# Side-chain replacements in a minibinder against phytoene synthase

The starting design is a 63-residue minibinder, two helices joined by a long loop, modelled against a largely helical surface of phytoene synthase from Novosphingobium. Every structure and every effect on binding described here comes from computation, with no experiment behind it.

Target sequence: MEQTSSDLELSPPERLAVLYAPRRLQALWEGFLLLDRRLADAAREGRDPLMIQLRLAWWRDRFEQPAAQWPLGEPLLTVLRAWDDERAALRAMVDGWEARIVGEDGGTELGKARVEAVCALGRLSGVRPDDAVRRAAAEWLGLDPPGASPPILPGGLRPLVILRGMALREAAGRPGGPVREFLAILRLGLLGR

Starting design: MTPDEEEVAEMRETLELMREILRRGKLPGRNRPLDEELKAQLRKWIAAWEAKYRREVERVRRQ

Backbone model:
Amino acid sequence: MEQTSSDLELSPPERLAVLYAPRRLQALWEGFLLLDRRLADAAREGRDPLMIQLRLAWWRDRFEQPAAQWPLGEPLLTVLRAWDDERAALRAMVDGWEARIVGEDGGTELGKARVEAVCALGRLSGVRPDDAVRRAAAEWLGLDPPGASPPILPGGLRPLVILRGMALREAAGRPGGPVREFLAILRLGLLGR
Amino acid sequence: MTPDEEEVAEMRETLELMREILRRGKLPGRNRPLDEELKAQLRKWIAAWEAKYRREVERVRRQ
């Protein structure tokens, strides 16, 4: 059976995390998170490898063209227009998903691509990505073990702080369930740590 | 007080906070309103937490 639309939408905790970014930057976060989910679904294990490659190629072709040339019939591309100056980072995510599923590289290229996409998001936000941004992204994405305390990040990257905290809670078994996760989101959103 | 009584008090405070966020329609520290999907999710969380809170109050009282 095909996936329902709920698998292609942000979860309530992710939507809450995005709301803690400045309004003008929320589309950057939404687009990144939705694209990664869409690519994960396109590259889902068990699908025919040829069909995976064709689906990923469609996205790759879009990111090789300026946003002005993107078709209007795909709502995610409308959200992603804000990424036009960093299209190469989005293309690298497509390549990373292909390498993981078809090339069976264990997710190495995808991990790098995701961290660099967060850095690209920082650049689009007017933030120079530094070691703290890269470390927070790697911790969020499960590439590195978490440090003792969360890094201090600019307010435009507040969703990164929250998403990292949510990933740490998931690794710990989400103690206290979704309400405790909601409280953690509020604390991280307000305090940044 | 006892650890159980502290937990029940924290659960009540959490419930009150979630109800206030729903009443405001906005997250703490943000001015942008919650959309209707997030409000609906918050209502579900409040209902589930209220049921859990009521069970926990009863359990502690029976000890």
């Amino acid at each position: 059976m095909e996936q329902t639309s709920s698998d292609l939408e942000l979860s309530p905790p992710e939507r809450l995390a995005v709301l803690y970014a400045p309004r003008r930057l929320q589309a950057l976060w939404e687009g990144f998170l939705l694209l990664d989910r869409r690519l994960a679904d396109a590259a889902r294990e068990g699908r025919d490898p040829l069909m995976i490659q064709l689906r990923l190629a469609w996205w790759r072709d879009r990111f090789e063209q300026p946003a002005a040339q993107w078709p209007l019939g795909e709502p995610l591309l409308t959200v992603l227009r804000a990424w036009d100056d960093e299209r190469a980072a989005l293309r690298a995510m497509v390549d990373g998903w292909e390498a993981r599923i078809v090339g069976e590289d264990g997710g190495t290229e995808l991990g790098k691509a995701r961290v660099e996409a967060v850095c690209a998001l920082g650049r689009l936000s007017g933030v120079r990505p530094d070691d703290a941004v890269r470390r927070a992204a790697a911790e969020w994405l499960g590439l590195d073990p978490p440090g003792a305390s969360p890094p201090i990040l600019p307010g435009g990257l507040r969703p990164l702080v929250i998403l990292r905290g949510m990933a740490l809670r998931e690794a710990a078994g989400r103690p206290g369930g979704p309400v405790r996760e909601f409280l953690a989101i509020l604390r991280l959103g307000l305090l940044g740590r | 007080m006892t650890p159980d009584e502290e937990e029940v008090a924290e659960m009540r405070e959490t419930l009150e906070l979630m109800r206030e966020i729903l009443r405001r329609g906005k997250l703490p520290g943000r001015n942008r309103p919650l959309d209707e999907e997030l409000k609906a999710q918050l209502r579900k969380w409040i209902a589930a937490w209220e049921a859990k809170y009521r069970r926990e109050v009863e359990r502690v009282r029976r000890q």

The binder spans two stretches of the target. Its first helix lays Thr14, Met18 and Ile21 on a hydrophobic patch formed by target Val179, Phe182 and Leu183. In the loop, Leu27 meets target Leu16, Leu19 and Tyr20, while Pro28 reaches target Leu186 and Leu190. Trp45, in the second helix, touches both stretches, and the binder's Asp35 and Glu37 form salt bridges with target Arg15.

Each design is made from, and compared with, the best one so far, called the parent sequence.

## L27I and Q41Y

The first design makes two replacements. Binder Leu27, which rests on target Leu16, Leu19 and Tyr20, becomes isoleucine. Gln41, which touches target Pro12 from the second helix, becomes tyrosine.

Predicted binding is far weaker, and the starting design remains the parent sequence. The binder cannot be placed reliably, so there are no new contacts to interpret. The altered branching, the added aromatic bulk or both could be responsible.

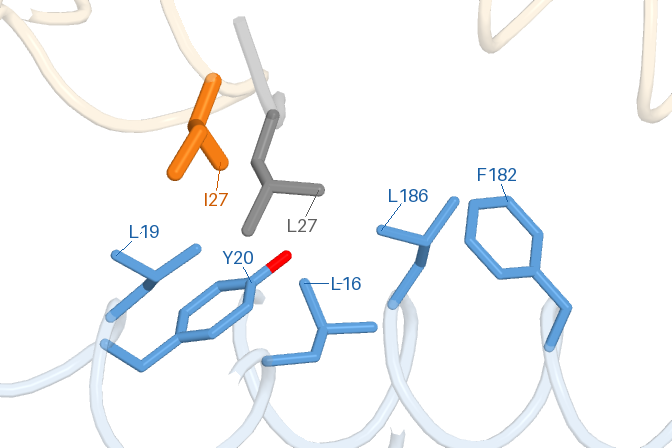
L27I beside target Leu16, Leu19, Tyr20 and Phe182, with the old side chain in gray, the new one in orange and target residues in blue. Throughout, dashed lines are the polar contacts of just the one model drawn; the text follows the consensus of the predictions, so the two can differ.

## R30I

Arg30, in the binder's loop, leans on target Tyr20 and hydrogen-bonds to the backbone of target Leu19 and Ala21. Here it becomes isoleucine.

Predicted binding is stronger, and R30I joins the parent sequence. Ile30 gives up the hydrogen bonds and lies against both Leu19 and Tyr20. A compact hydrocarbon side chain probably suits these neighbours better, since burying nonpolar surface is favorable, whereas exposed hydrogen bonds must compete with water.

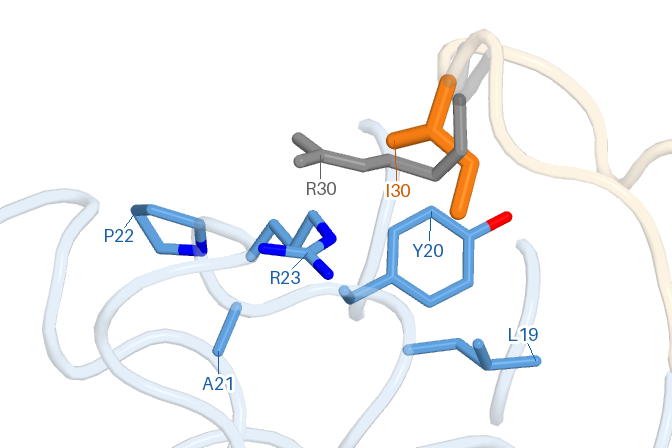
R30I beside target Leu19, Tyr20 and Ala21.

## W45F

Phenylalanine replaces Trp45, which reaches from the binder's second helix to target Leu16, Pro178, Val179 and Phe182.

The result is much weaker predicted binding, so tryptophan stays. Phe45 keeps the other partners but loses Leu16. Binder Leu27 also loses Leu16, and binder Leu38 parts from target Pro12 and Arg15. The larger indole ring seems to bridge the two target stretches and help seat the side chains around it.

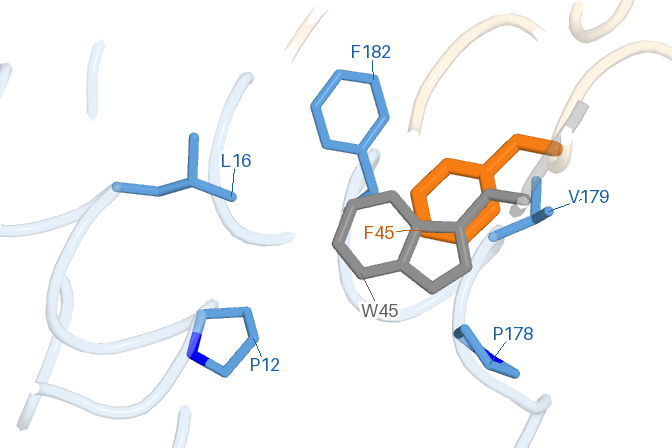
W45F among target Leu16, Pro178, Val179 and Phe182.

## L27K

In the parent sequence, loop residue Leu27 touches target Phe182 as well as Leu16, Leu19 and Tyr20. This design puts lysine there.

Predicted binding is far weaker, and the replacement is dropped. No trustworthy arrangement of the complex emerges. A likely reason is that lysine would have to shed water and bury its charge among hydrophobic side chains that offer no opposite charge.

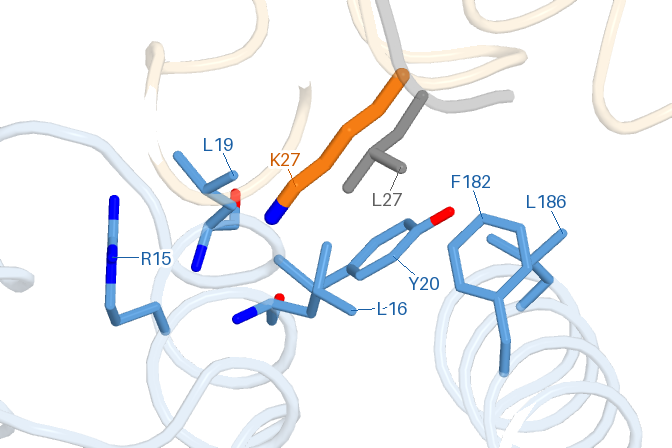
L27K, with the variant laid onto the earlier design's pose, near target Leu16, Leu19, Tyr20 and Phe182.

## R32G

The binder's Arg32 lies along target Arg23 and now hydrogen-bonds to the backbone of target Leu19 and Ala21. Glycine removes this loop side chain altogether.

This design is predicted to bind much more weakly and is set aside. Gly32 only grazes Arg23. Binder Asn31 picks up hydrogen bonds to the same target backbone, and Leu27 trades target Leu19 for Leu186, while Trp45 loses target Val179. Lost packing and glycine's extra flexibility may together unsettle the loop.

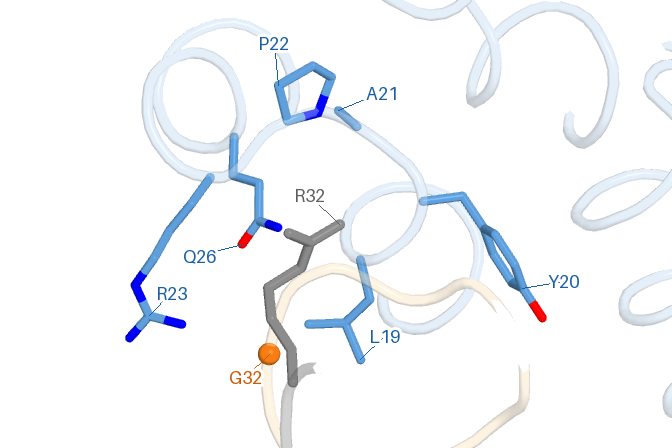
R32G near target Leu19, Ala21, Arg23 and Gln26.

## T14Y

Thr14 sits in the binder's first helix, against target Leu183. It is replaced by tyrosine.

Predicted binding weakens, leaving the parent sequence unchanged. Tyr14 touches target Arg180 and Leu183 and hydrogen-bonds to Arg187, and binder Glu10 gains a salt bridge to Arg180. However, binder Met18 loses target Phe182, and Leu27 loses target Leu16 and Leu19. The large ring may shift the binder, gaining contacts at the edge at the expense of central packing.

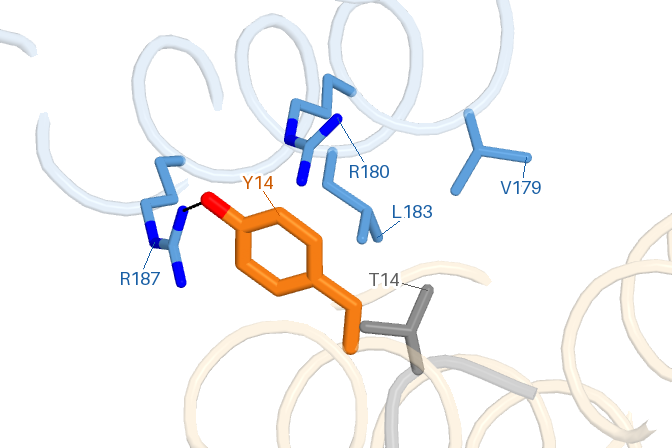
T14Y beside target Arg180, Leu183 and Arg187.

## I21A

Further along the first helix, Ile21 rests on target Phe182. This design trims it to alanine.

Predicted binding becomes far weaker, so Ile21 is retained. The binder's position on the target is now uncertain. A methyl group is probably too short to cover the phenylalanine ring, which suggests that even a residue with few partners can matter greatly.

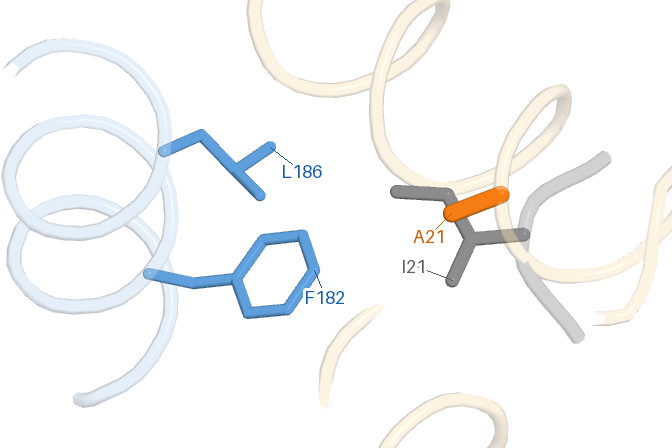
I21A facing target Phe182 and Leu186.

## D35L

Leucine takes the place of Asp35, the binder loop residue that forms a salt bridge with target Arg15.

The design is discarded, as its predicted binding is much weaker. It yields no dependable model of the complex. Leucine cannot pair with arginine's charge, but aspartates just ahead of a helix also often stabilize its first turn, so the cost might lie partly in the binder's own shape.

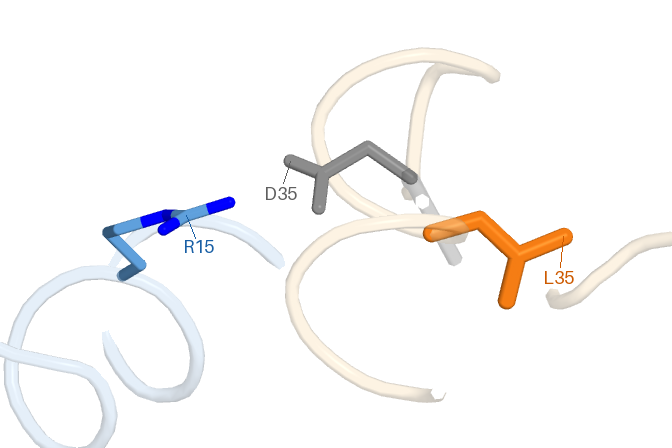
D35L near target Arg15, with the variant laid onto the earlier design's pose.

## E37D

Glu37, early in the binder's second helix, touches target Arg15 and forms a salt bridge with it, but also lies near the like charge of target Glu9. Aspartate keeps the charge on a shorter side chain.

Predicted binding is essentially unchanged, and the parent sequence keeps Glu37. Asp37 hardly reaches Arg15 and is no longer close to Glu9. The lost attraction and the relieved repulsion may roughly cancel.

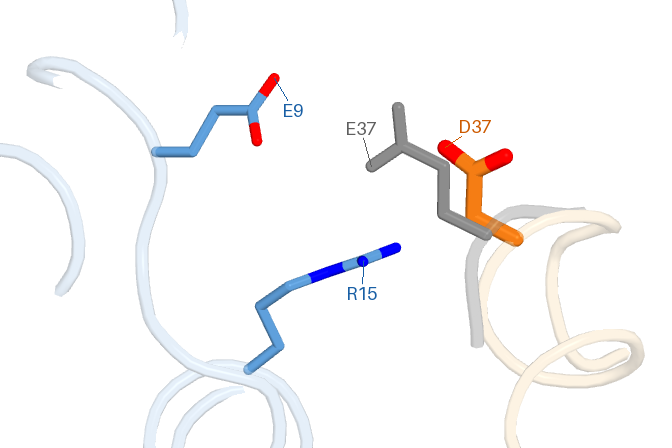
E37D with target Glu9 and Arg15.

## P28Y

Pro28, in the binder's loop, makes a backbone hydrogen bond to target Tyr20 and nestles against target Leu186 and Leu190. Here it becomes tyrosine.

Much weaker predicted binding follows, and proline stays. Tyr28 keeps the hydrogen bond and the Leu190 contact but loses Leu186. Proline's small ring probably fits this surface closely while restraining the loop, and tyrosine may do neither as well.

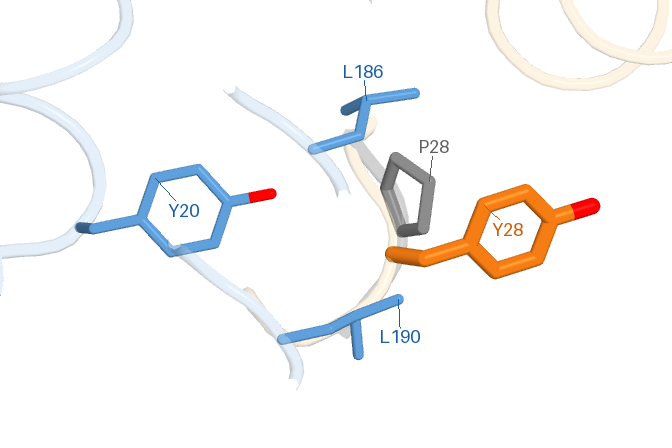
P28Y beside target Tyr20, Leu186 and Leu190.

## L27I alone

Isoleucine again replaces binder Leu27, this time with Gln41 untouched. The leucine contacts target Leu16, Leu19, Tyr20 and Phe182.

Predicted binding is far weaker, and Leu27 is kept. Once more, the binder finds no reliable placement. The two residues are isomers, so shape is the likely cause: isoleucine branches next to the backbone and may not fill the same space. L27I could thus explain the first design's result, though the effect of Q41Y remains unknown.

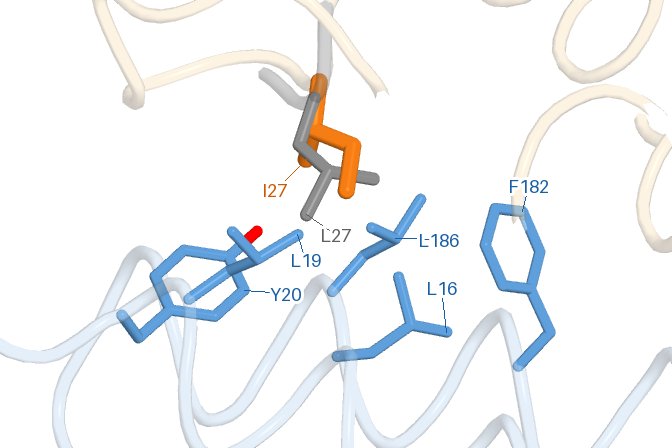
L27I among target Leu16, Leu19, Tyr20 and Phe182.

## P28F

This design puts phenylalanine at binder Pro28, the loop's contact with target Tyr20, Leu186 and Leu190.

With predicted binding much weaker, the parent sequence stands. The backbone hydrogen bond to Tyr20 survives, but packing against both leucines is gone. Since both aromatic replacements fare poorly, the trouble is more likely their bulk or the loss of proline's rigidity than tyrosine's hydroxyl.

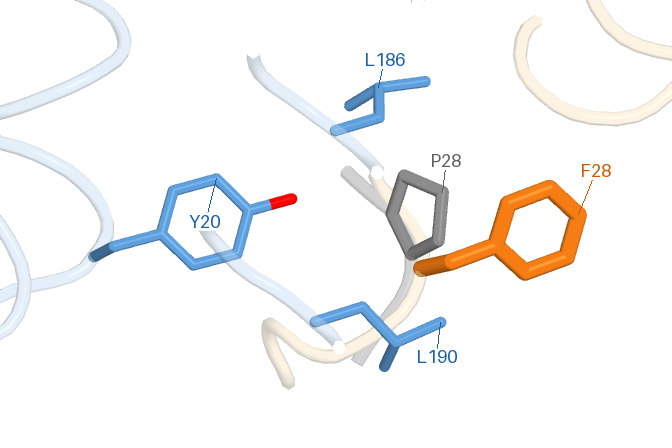
P28F beside target Tyr20, Leu186 and Leu190.

## T14I and W49Y

Each binder helix receives a replacement. Thr14, against target Leu183, becomes isoleucine, and Trp49, against target Val179, becomes tyrosine.

Together they strengthen predicted binding, and both are carried forward. Each new residue keeps its predecessor's partner. Elsewhere, binder Glu10 gains a salt bridge to target Arg180, and Trp45 loses target Val179. Isoleucine may offer Leu183 a more hydrophobic surface without the bulk of Tyr14, but neither replacement is tested alone, so the gain belongs to the pair.

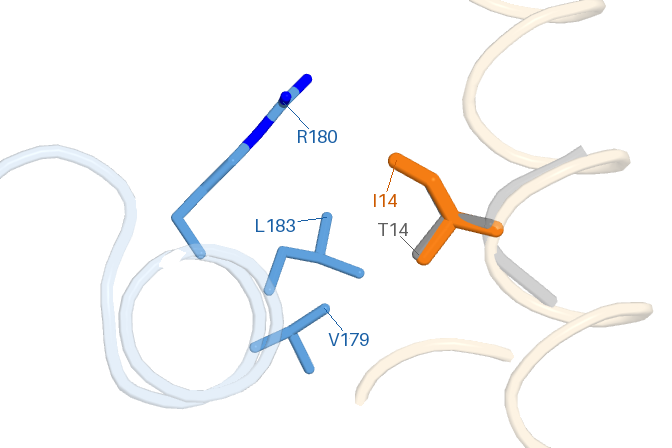
T14I near target Val179, Arg180 and Leu183.

## L17T

Leu17, in the binder's first helix, only brushes target Leu183 and Leu186. It is replaced by the smaller, polar threonine.

Predicted binding is weaker, so leucine remains. Thr17 has no consistent contact with the target, although binder Ile14 gains one with target Arg180. These small changes do not clearly explain the result. Leucine may shelter the neighbouring hydrophobic contacts, or support the helix better than threonine does.

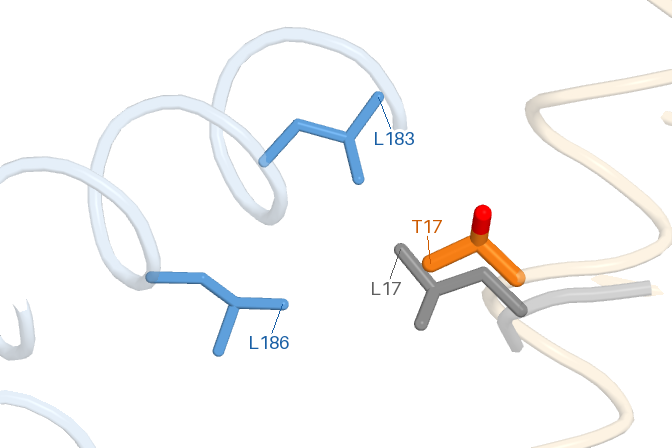
L17T near target Leu183 and Leu186.

## R32Q

Binder Arg32 at this point touches target Arg23 and hydrogen-bonds to the backbone of target Leu19. Glutamine gives this loop position a neutral, polar side chain.

Predicted binding is stronger, and the replacement is kept. Gln32 lies against Leu19 and Arg23 and forms a hydrogen bond to target Gln26. It probably helps by removing a positive charge next to Arg23 while preserving packing. Glycine also removes the charge, but leaves no side chain to make those contacts.

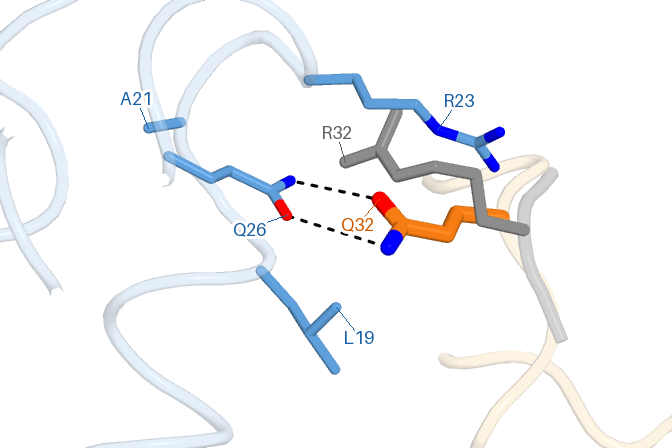
R32Q beside target Leu19, Arg23 and Gln26.

## The design with T14I, R30I, R32Q and W49Y

The best design overall carries these four replacements. Its predicted binding is far stronger than that of the starting design, and its interface is modelled with confidence.

Final design: MTPDEEEVAEMREILELMREILRRGKLPGINQPLDEELKAQLRKWIAAYEAKYRREVERVRRQ

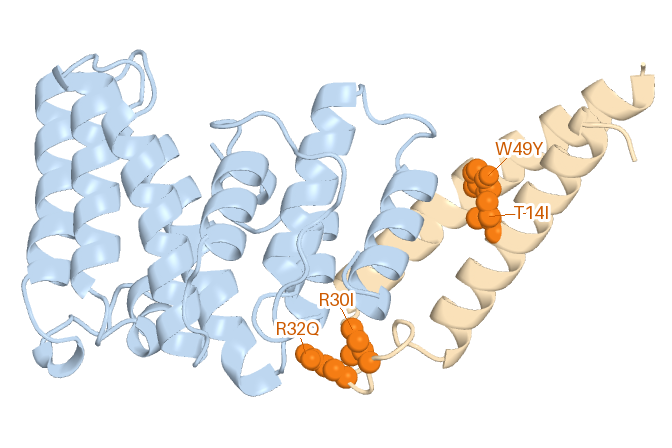
The whole final complex, with the target in pale blue, the binder in pale orange and the side chains that differ from the start as orange spheres.

## What this target wants from a binder

The predictions favor a closely fitted hydrophobic centre. On the binder, that means leucine at 27 among target Leu16, Leu19, Tyr20 and Phe182, proline at 28 against target Leu186 and Leu190, isoleucine at 21 on target Phe182, and tryptophan at 45 spanning both target stretches. Binder Met18, Leu38 and Leu42 add to this packing, though no design varies them.

Around that centre, the predictions favor a compact hydrophobic residue at binder position 30, neutral glutamine at 32, leucine at 17, aspartate at 35, and Ile14 together with Tyr49. Position 37 accepts either acidic residue.

They argue against shrinking the side chain at 21 or 45, adding charge or moving the branch at 27, placing an aromatic ring at 28 or tyrosine at 14, and using threonine at 17, glycine at 32 or leucine at 35. New contacts at the rim appear worthwhile only when the central packing is largely preserved.